The binder covers a mostly helical face of the phosphocarrier protein HPr from Psittacicella, where exposed hydrophobic side chains are bordered by lysines, an arginine and histidines.

Target sequence: MTVSKDLIITAPHGIHMRPATAFAKAAKEFESKVTITAAGETVSAKSPVKIISLNLAKDTAITLTCDGADEEKALETLSALINTLE

Starting minibinder, 71 residues: DPQIDSFRNLPAVREFASMLVEEARESKASPRDRRRMLRFAERALRAAENGDPRAAFRYAMGYLGVLLANQ

Co-folded model of the target and the binder:
């Protein structure tokens, strides 16, 4: 089973090393596989370096996808988190 | 560059590098590529610990290069 949510990055400086690390750390607390898709590229959100490779600037559209036993909790928590990591 | 701006926060750079070491150890890449990834990640961590966050970031980019080239 898989759940997804479409989001816009609102962080003024985008998702660079510090927010990418914080997000990946939070994602690793969930059993679910967590991925971010931007511009047709999909990466594990549990890898801060892969998140950085997406170059998620302010106003970038992404899809956050969670697949696993705790997928709904993961999606709820992580979608609320990503735009607070300025 | 927002990625460079983060180097003023050495604890954050160390945490980032530590997560690369974990990622390399958990990797399903070939043993050879895992060793290369681990080498880059450990060098990134040592650079962060030595107060050289720009070097840490450069090693992290080398790590990413192995990761992306892994077939």

All structures and outcomes here are computed, with each effect judged from a predicted interface and nothing measured in the lab.

At the start, binder helix 2 lays V13, F16, M19 and L20 across a patch that includes target M17, T21, P48 and V49, with binder E15 and E23 making polar contacts. Binder helix 4 adds Y63, L64 and L67 around target V49 and K50. Each design makes substitutions in the template, the best binder so far.

The first design changes E to S at position 23, where the glutamate hydrogen-bonds to target S47. The substitution severely compromises predicted affinity. The binder can no longer be placed reliably, probably because serine is too short to reach the same partner.

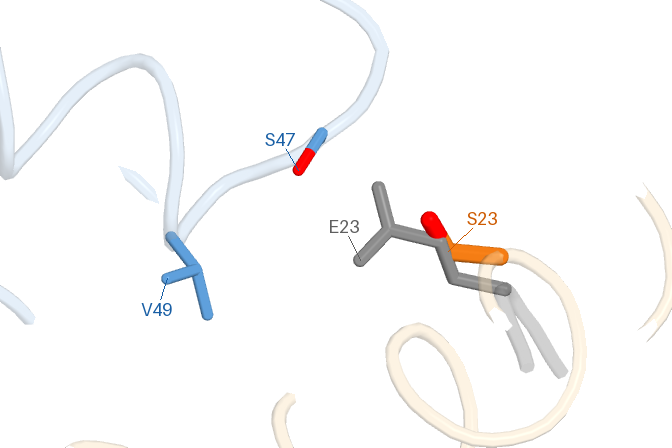
E to S at position 23 beside target S47 and V49, with the old side chain gray, the new one orange and target residues blue. Dashes in these pictures mark polar contacts in a single prediction; a bond that most other predictions lack is treated as absent in the text.

Next come F to R at position 16 and M to L at position 19. The phenylalanine rests on target M17, T21, P48 and I52, and the methionine on target A24, K28 and P48. In this variant, the binder's modelled hold is much weaker, and no dependable binding mode emerges. Burying a charge in a hydrophobic patch is a likely cause, though neither substitution is tested alone.

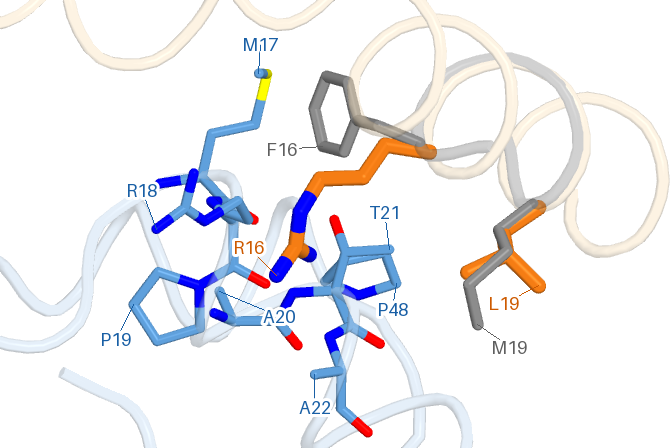
F to R at position 16 and M to L at position 19, laid onto the template's pose near target M17, T21 and P48.

M to Y at position 19 replaces that same methionine, which lies against target A24, K28 and P48. With tyrosine in place, the binder is predicted to roughly match the template, which is retained. The ring meets target K25 and P48, while binder Q3 reaches target H16 and I52, and binder S6 reaches target H16. These gains may offset the contacts given up.

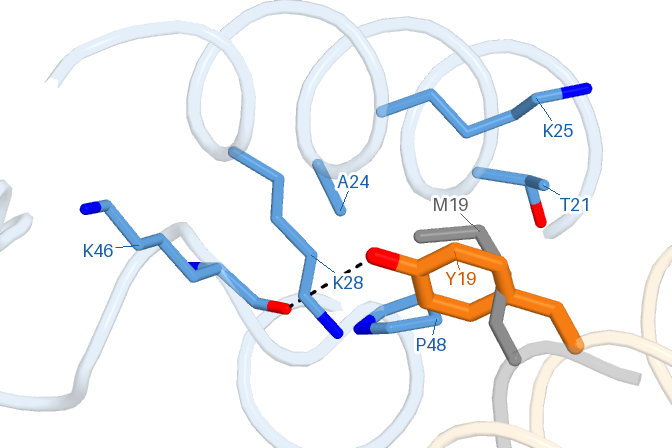
M to Y at position 19, with target A24, K25, K28 and P48.

E to W at position 22 alters a helix 2 residue that only grazes target K28. For this substitution, computed binding is lower, and the binder's placement becomes uncertain. An acid may suit this lysine-rich edge better than a bulky ring, even with little direct contact.

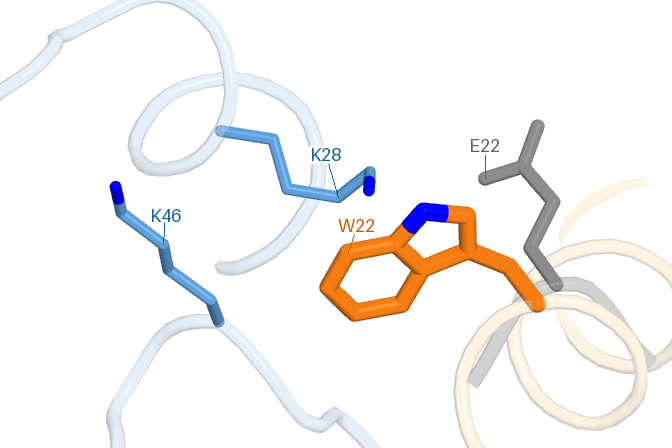
E to W at position 22, near target K28 and K46.

S to N at position 6 is paired with F to I at position 16. The serine, in helix 1, has no consistent partner, whereas the phenylalanine spans the patch from target M17 to I52. The pair compromises predicted affinity and leaves no trustworthy pose. Isoleucine may cover less of the patch than a ring does, but the asparagine could also contribute.

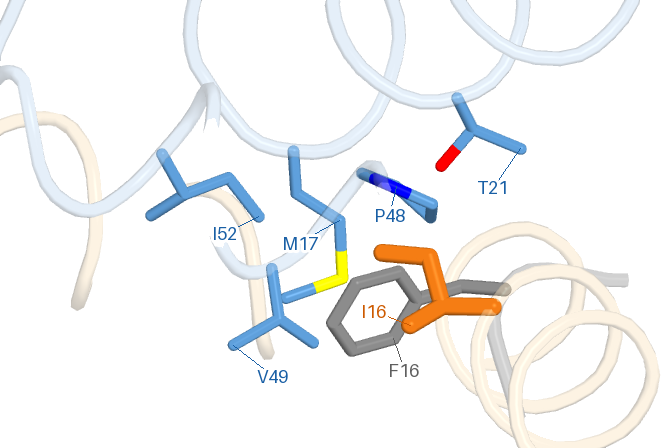
F to I at position 16, among target M17, T21, P48 and I52.

E to Y at position 15 replaces a glutamate that touches target T21 and forms a salt bridge with target K25. In this variant, the binder's hold is expected to be far weaker. The complex has no well-defined arrangement, plausibly because neutral tyrosine cannot replace the charge pair.

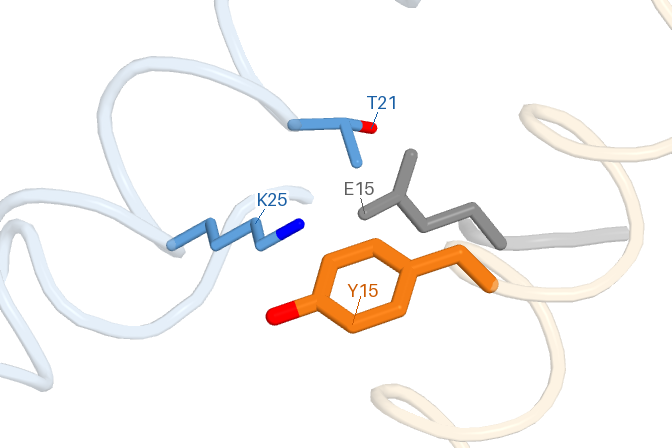
E to Y at position 15, beside target T21 and K25.

Another design combines N to Q at position 9, a loop site that brushes target R18, with M to W at position 19, over target A24, K28 and P48. With both in place, the binder falls far short of the template in the prediction and has no reliable pose. Tryptophan may be too large for a site that accepts tyrosine, although its effect is not isolated.

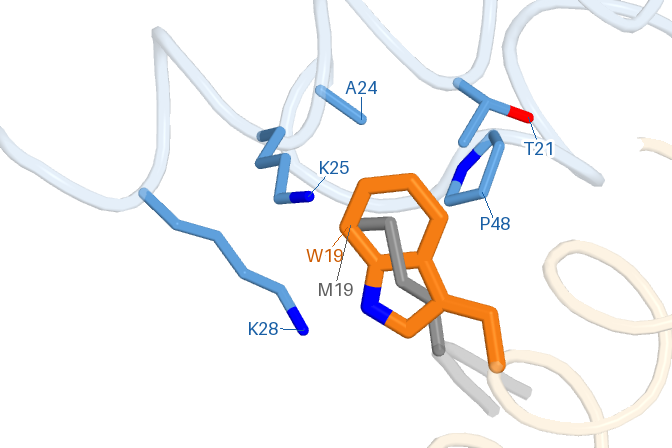
M to W at position 19, with target A24, K25, K28 and P48.

S to F at position 6 changes the helix 1 serine that lacks a steady target contact. Predicted binding is much higher, and this design becomes the template. The ring lies on target M17, R18 and T21. Binder Q3 now touches target H16 and hydrogen-bonds to the backbone of target M17, which binder F7 also contacts, while binder F16 loses target I52. The gain likely comes from drawing helix 1 into the interface.

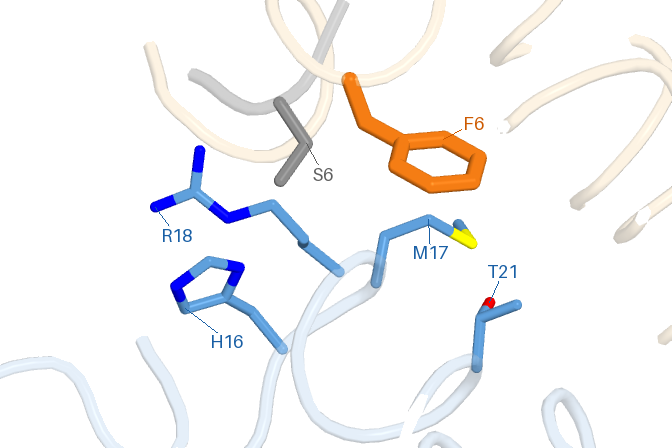
S to F at position 6, with target H16, M17, R18 and T21.

L to R at position 67 comes with Q to R at position 71. The leucine rests on target K50, and the terminal glutamine skims target E41. These substitutions sharply compromise modelled affinity. Binder R67 touches target V49 and K50, and binder R71 forms a salt bridge with target E41, but both bring positive charge close to target K50. Repulsion probably outweighs the new bridge, and binder Q3 also loses its hydrogen bond.

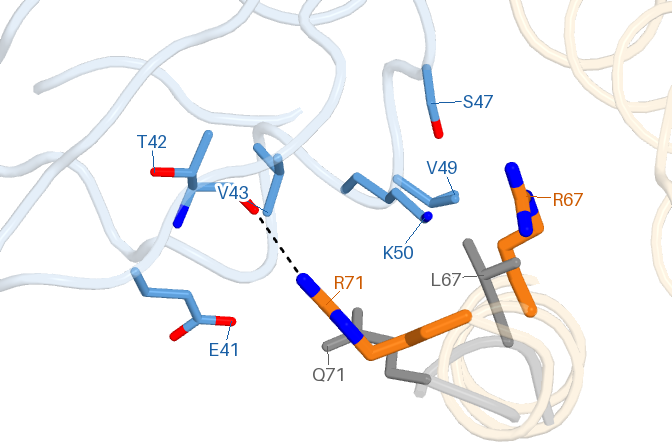
L to R at position 67 and Q to R at position 71, near target E41, V49 and K50.

L to Y at position 20 replaces a helix 2 leucine seated against target V49. In this variant, the binder's computed hold is much weaker, with no convincing pose. The space seems ill suited to a longer, rigid side chain with a polar tip.

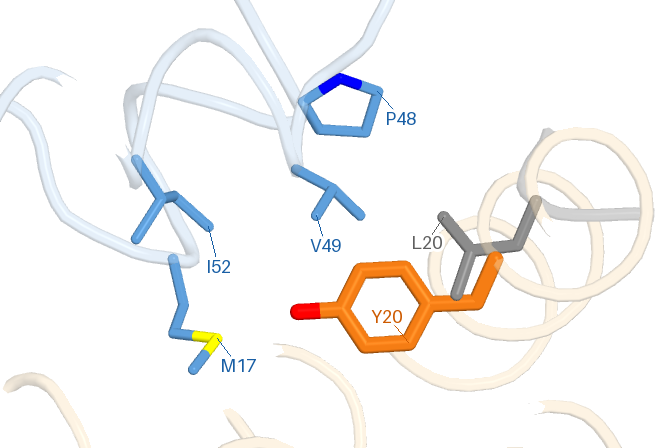
L to Y at position 20, with target M17, P48, V49 and I52.

F to L at position 6 exchanges the ring lying on target M17, R18 and T21. With leucine in place, the binder is predicted to underperform the template by a wide margin. Leucine finds no steady partner, and binder Q3 and F7 lose their contacts around target H16 and M17, although binder E15 regains target T21 and binder F16 regains target I52. Hydrophobicity alone is apparently not enough to keep helix 1 engaged.

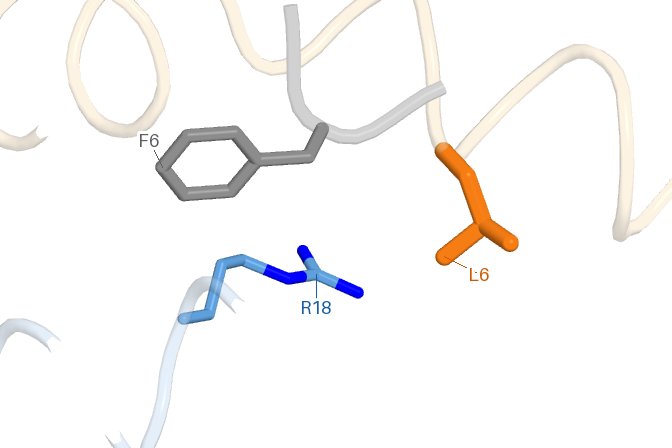
F to L at position 6 near target R18, with the old binder laid onto the new pose.

A to V at position 41 is combined with Q to E at position 71. The alanine, in helix 3, has no regular target contact, and the glutamine only just reaches target E41. For this pair, expected binding is higher, and both substitutions enter the template. Binder E71 forms a salt bridge with target K50, while binder V41 stays off the interface. Binder P2 also gains target H16, and binder L20 gains target P48. Charge pairing is the simplest explanation, but an indirect effect of the valine cannot be excluded.

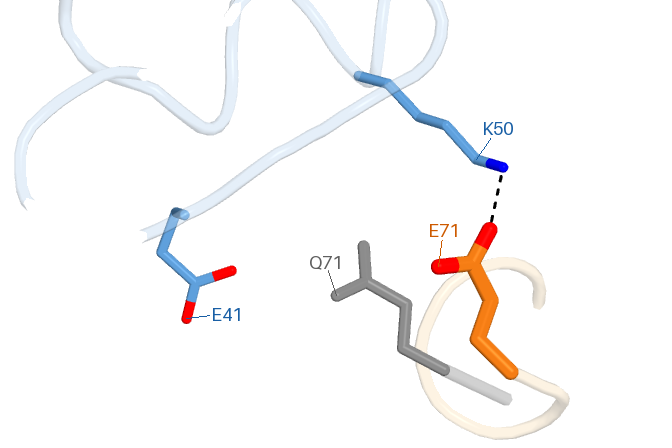
Q to E at position 71, with target E41 and K50.

F to Y at position 6 accompanies E to H at position 22. In this template, the phenylalanine contacts target M17 and R18, and the glutamate forms a salt bridge with target K28. The substitutions compromise predicted affinity. Tyrosine keeps the ring's partners, but histidine makes no lasting contact. The lost bridge is a likely cause, though the added hydroxyl may carry its own cost.

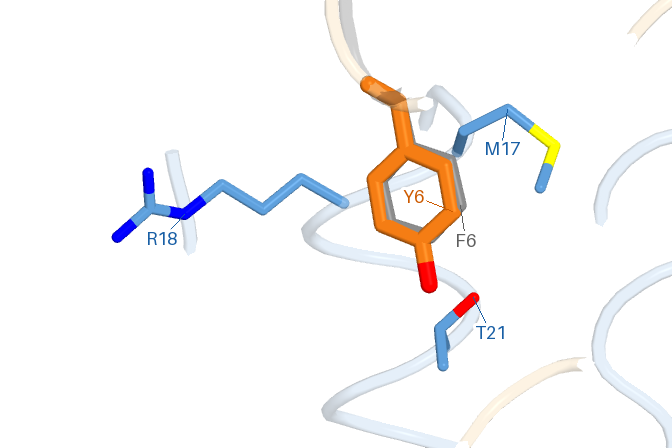
F to Y at position 6, beside target M17, R18 and T21.

M to S at position 19 changes a side chain now lying across target A24, K25 and P48. In this variant, the binder's modelled hold is far weaker. Serine only grazes target T21, K28 and P48, and new contacts elsewhere, such as binder F57 on target M17, do not compensate. The site probably needs a substantial nonpolar surface of suitable shape.

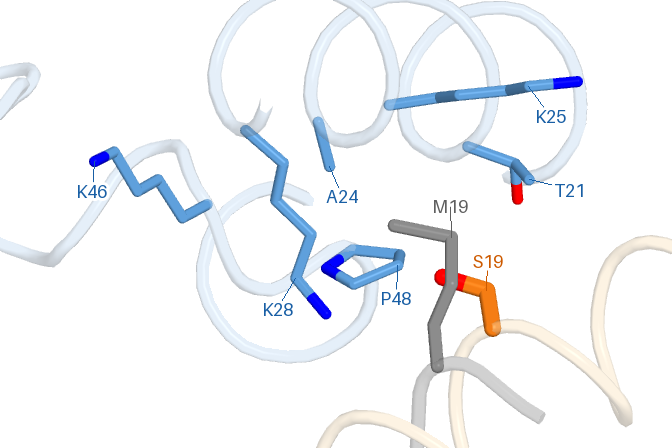
M to S at position 19, with target T21, A24, K25, K28 and P48.

F to A at position 6 puts a methyl group in place of the ring on target M17 and R18. With alanine there, the binder is predicted to outperform the template and takes its place. Binder A6 sits on target H16 and M17. Binder P2 moves from target H16 to H13, binder Q3 switches its hydrogen bond from the backbone of target M17 to that of I52, and binder A12 gains target M17. The small side chain may let helix 1 settle differently, in a fit that the more polar serine does not encourage.

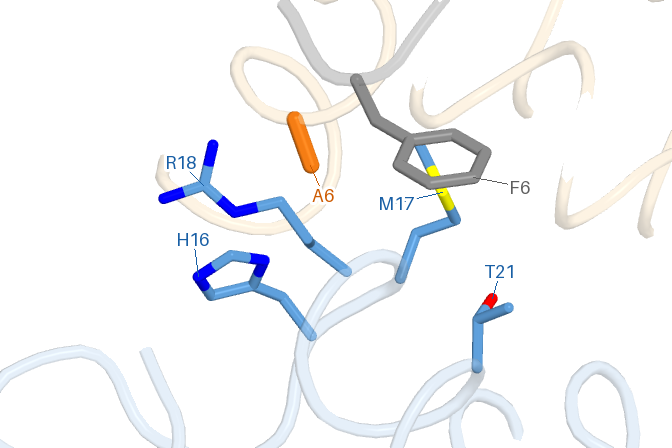
F to A at position 6, with target H16, M17, R18 and T21.

P to L at position 2 is joined by L to I at position 64. The proline touches target H13, and the helix 4 leucine touches target V49 and K50. For this pair, computed binding is much lower. Binder L2 keeps target H13, but binder I64 retains only target V49. Also lost are the binder Q3 hydrogen bond, a salt bridge from binder E26 to target K28, and the contact of binder M61 with target I52. Such scattered losses suggest a shift in seating, which either substitution could cause.

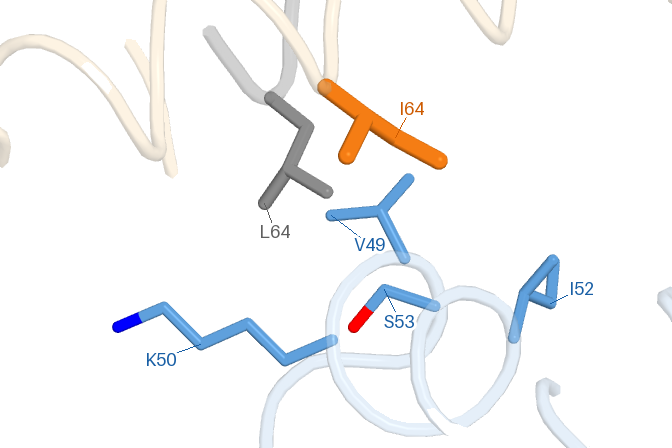
L to I at position 64, near target V49, K50, I52 and S53.

F to V at position 7 replaces a helix 1 ring resting on target M17. The substitution compromises predicted affinity. Valine scarcely reaches that methionine, and binder A12 loses contact with it too. The shorter side chain probably leaves it less well enclosed.

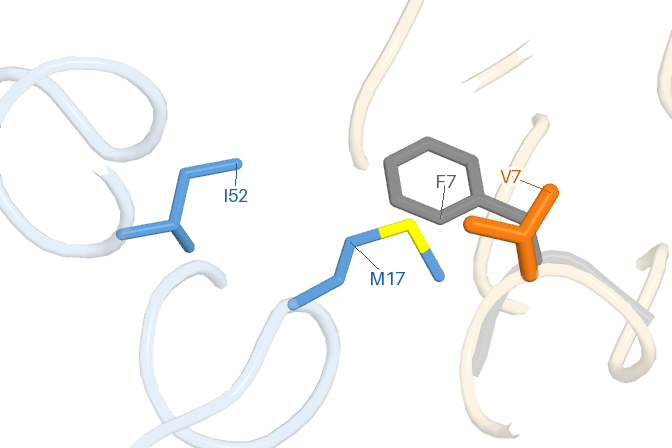
F to V at position 7, beside target M17 and I52.

A to L at position 6 changes the alanine set against target H16 and M17. In this variant, the binder's hold is expected to be much weaker. Leucine keeps only target H16, and binder P2 loses target H13. Having fared poorly in two templates, leucine seems to offer neither the close approach of alanine nor the flat face of phenylalanine.

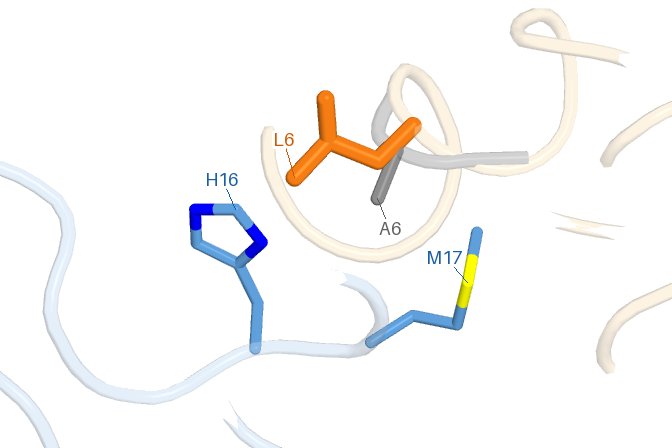
A to L at position 6, beside target H16 and M17.

The best design overall carries S to A at position 6, A to V at position 41 and Q to E at position 71. It is predicted to bind far better than the starting design, with a confidently modelled interface.

Final sequence: DPQIDAFRNLPAVREFASMLVEEARESKASPRDRRRMLRFVERALRAAENGDPRAAFRYAMGYLGVLLANE

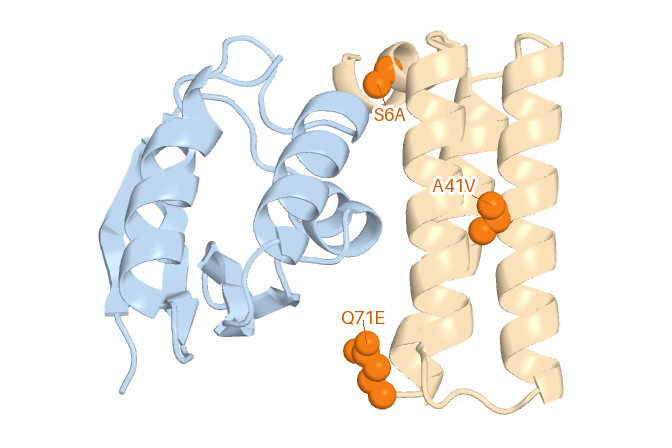
The whole final complex, with the target pale blue, the binder pale orange and the side chains that differ from the start shown as orange spheres.

Against this target, the predictions favor a hydrophobic center with an acidic rim. Binder F16, M19 and L20 carry the center over target M17, T21, P48, V49 and I52, supported by binder M61, Y63, L64 and L67. They favor phenylalanine at binder position 16, leucine at 20, and methionine at 19, where tyrosine is tolerated in the starting design. Helix 1 does best around target H16 and M17 with phenylalanine at position 7 and alanine at 6, where phenylalanine is the runner-up. At the rim, binder E15, E26 and E71 pair with target K25, K28 and K50, respectively, and binder E23 hydrogen-bonds to target S47.

The predictions disfavor replacing the glutamates at binder positions 15, 22 and 23, shrinking 7 or 19, and placing tyrosine at 20 or leucine at 6. Less certainly, because the evidence comes from paired substitutions, they also argue against arginine or isoleucine at 16, tryptophan at 19, isoleucine at 64 and positive charge near target K50.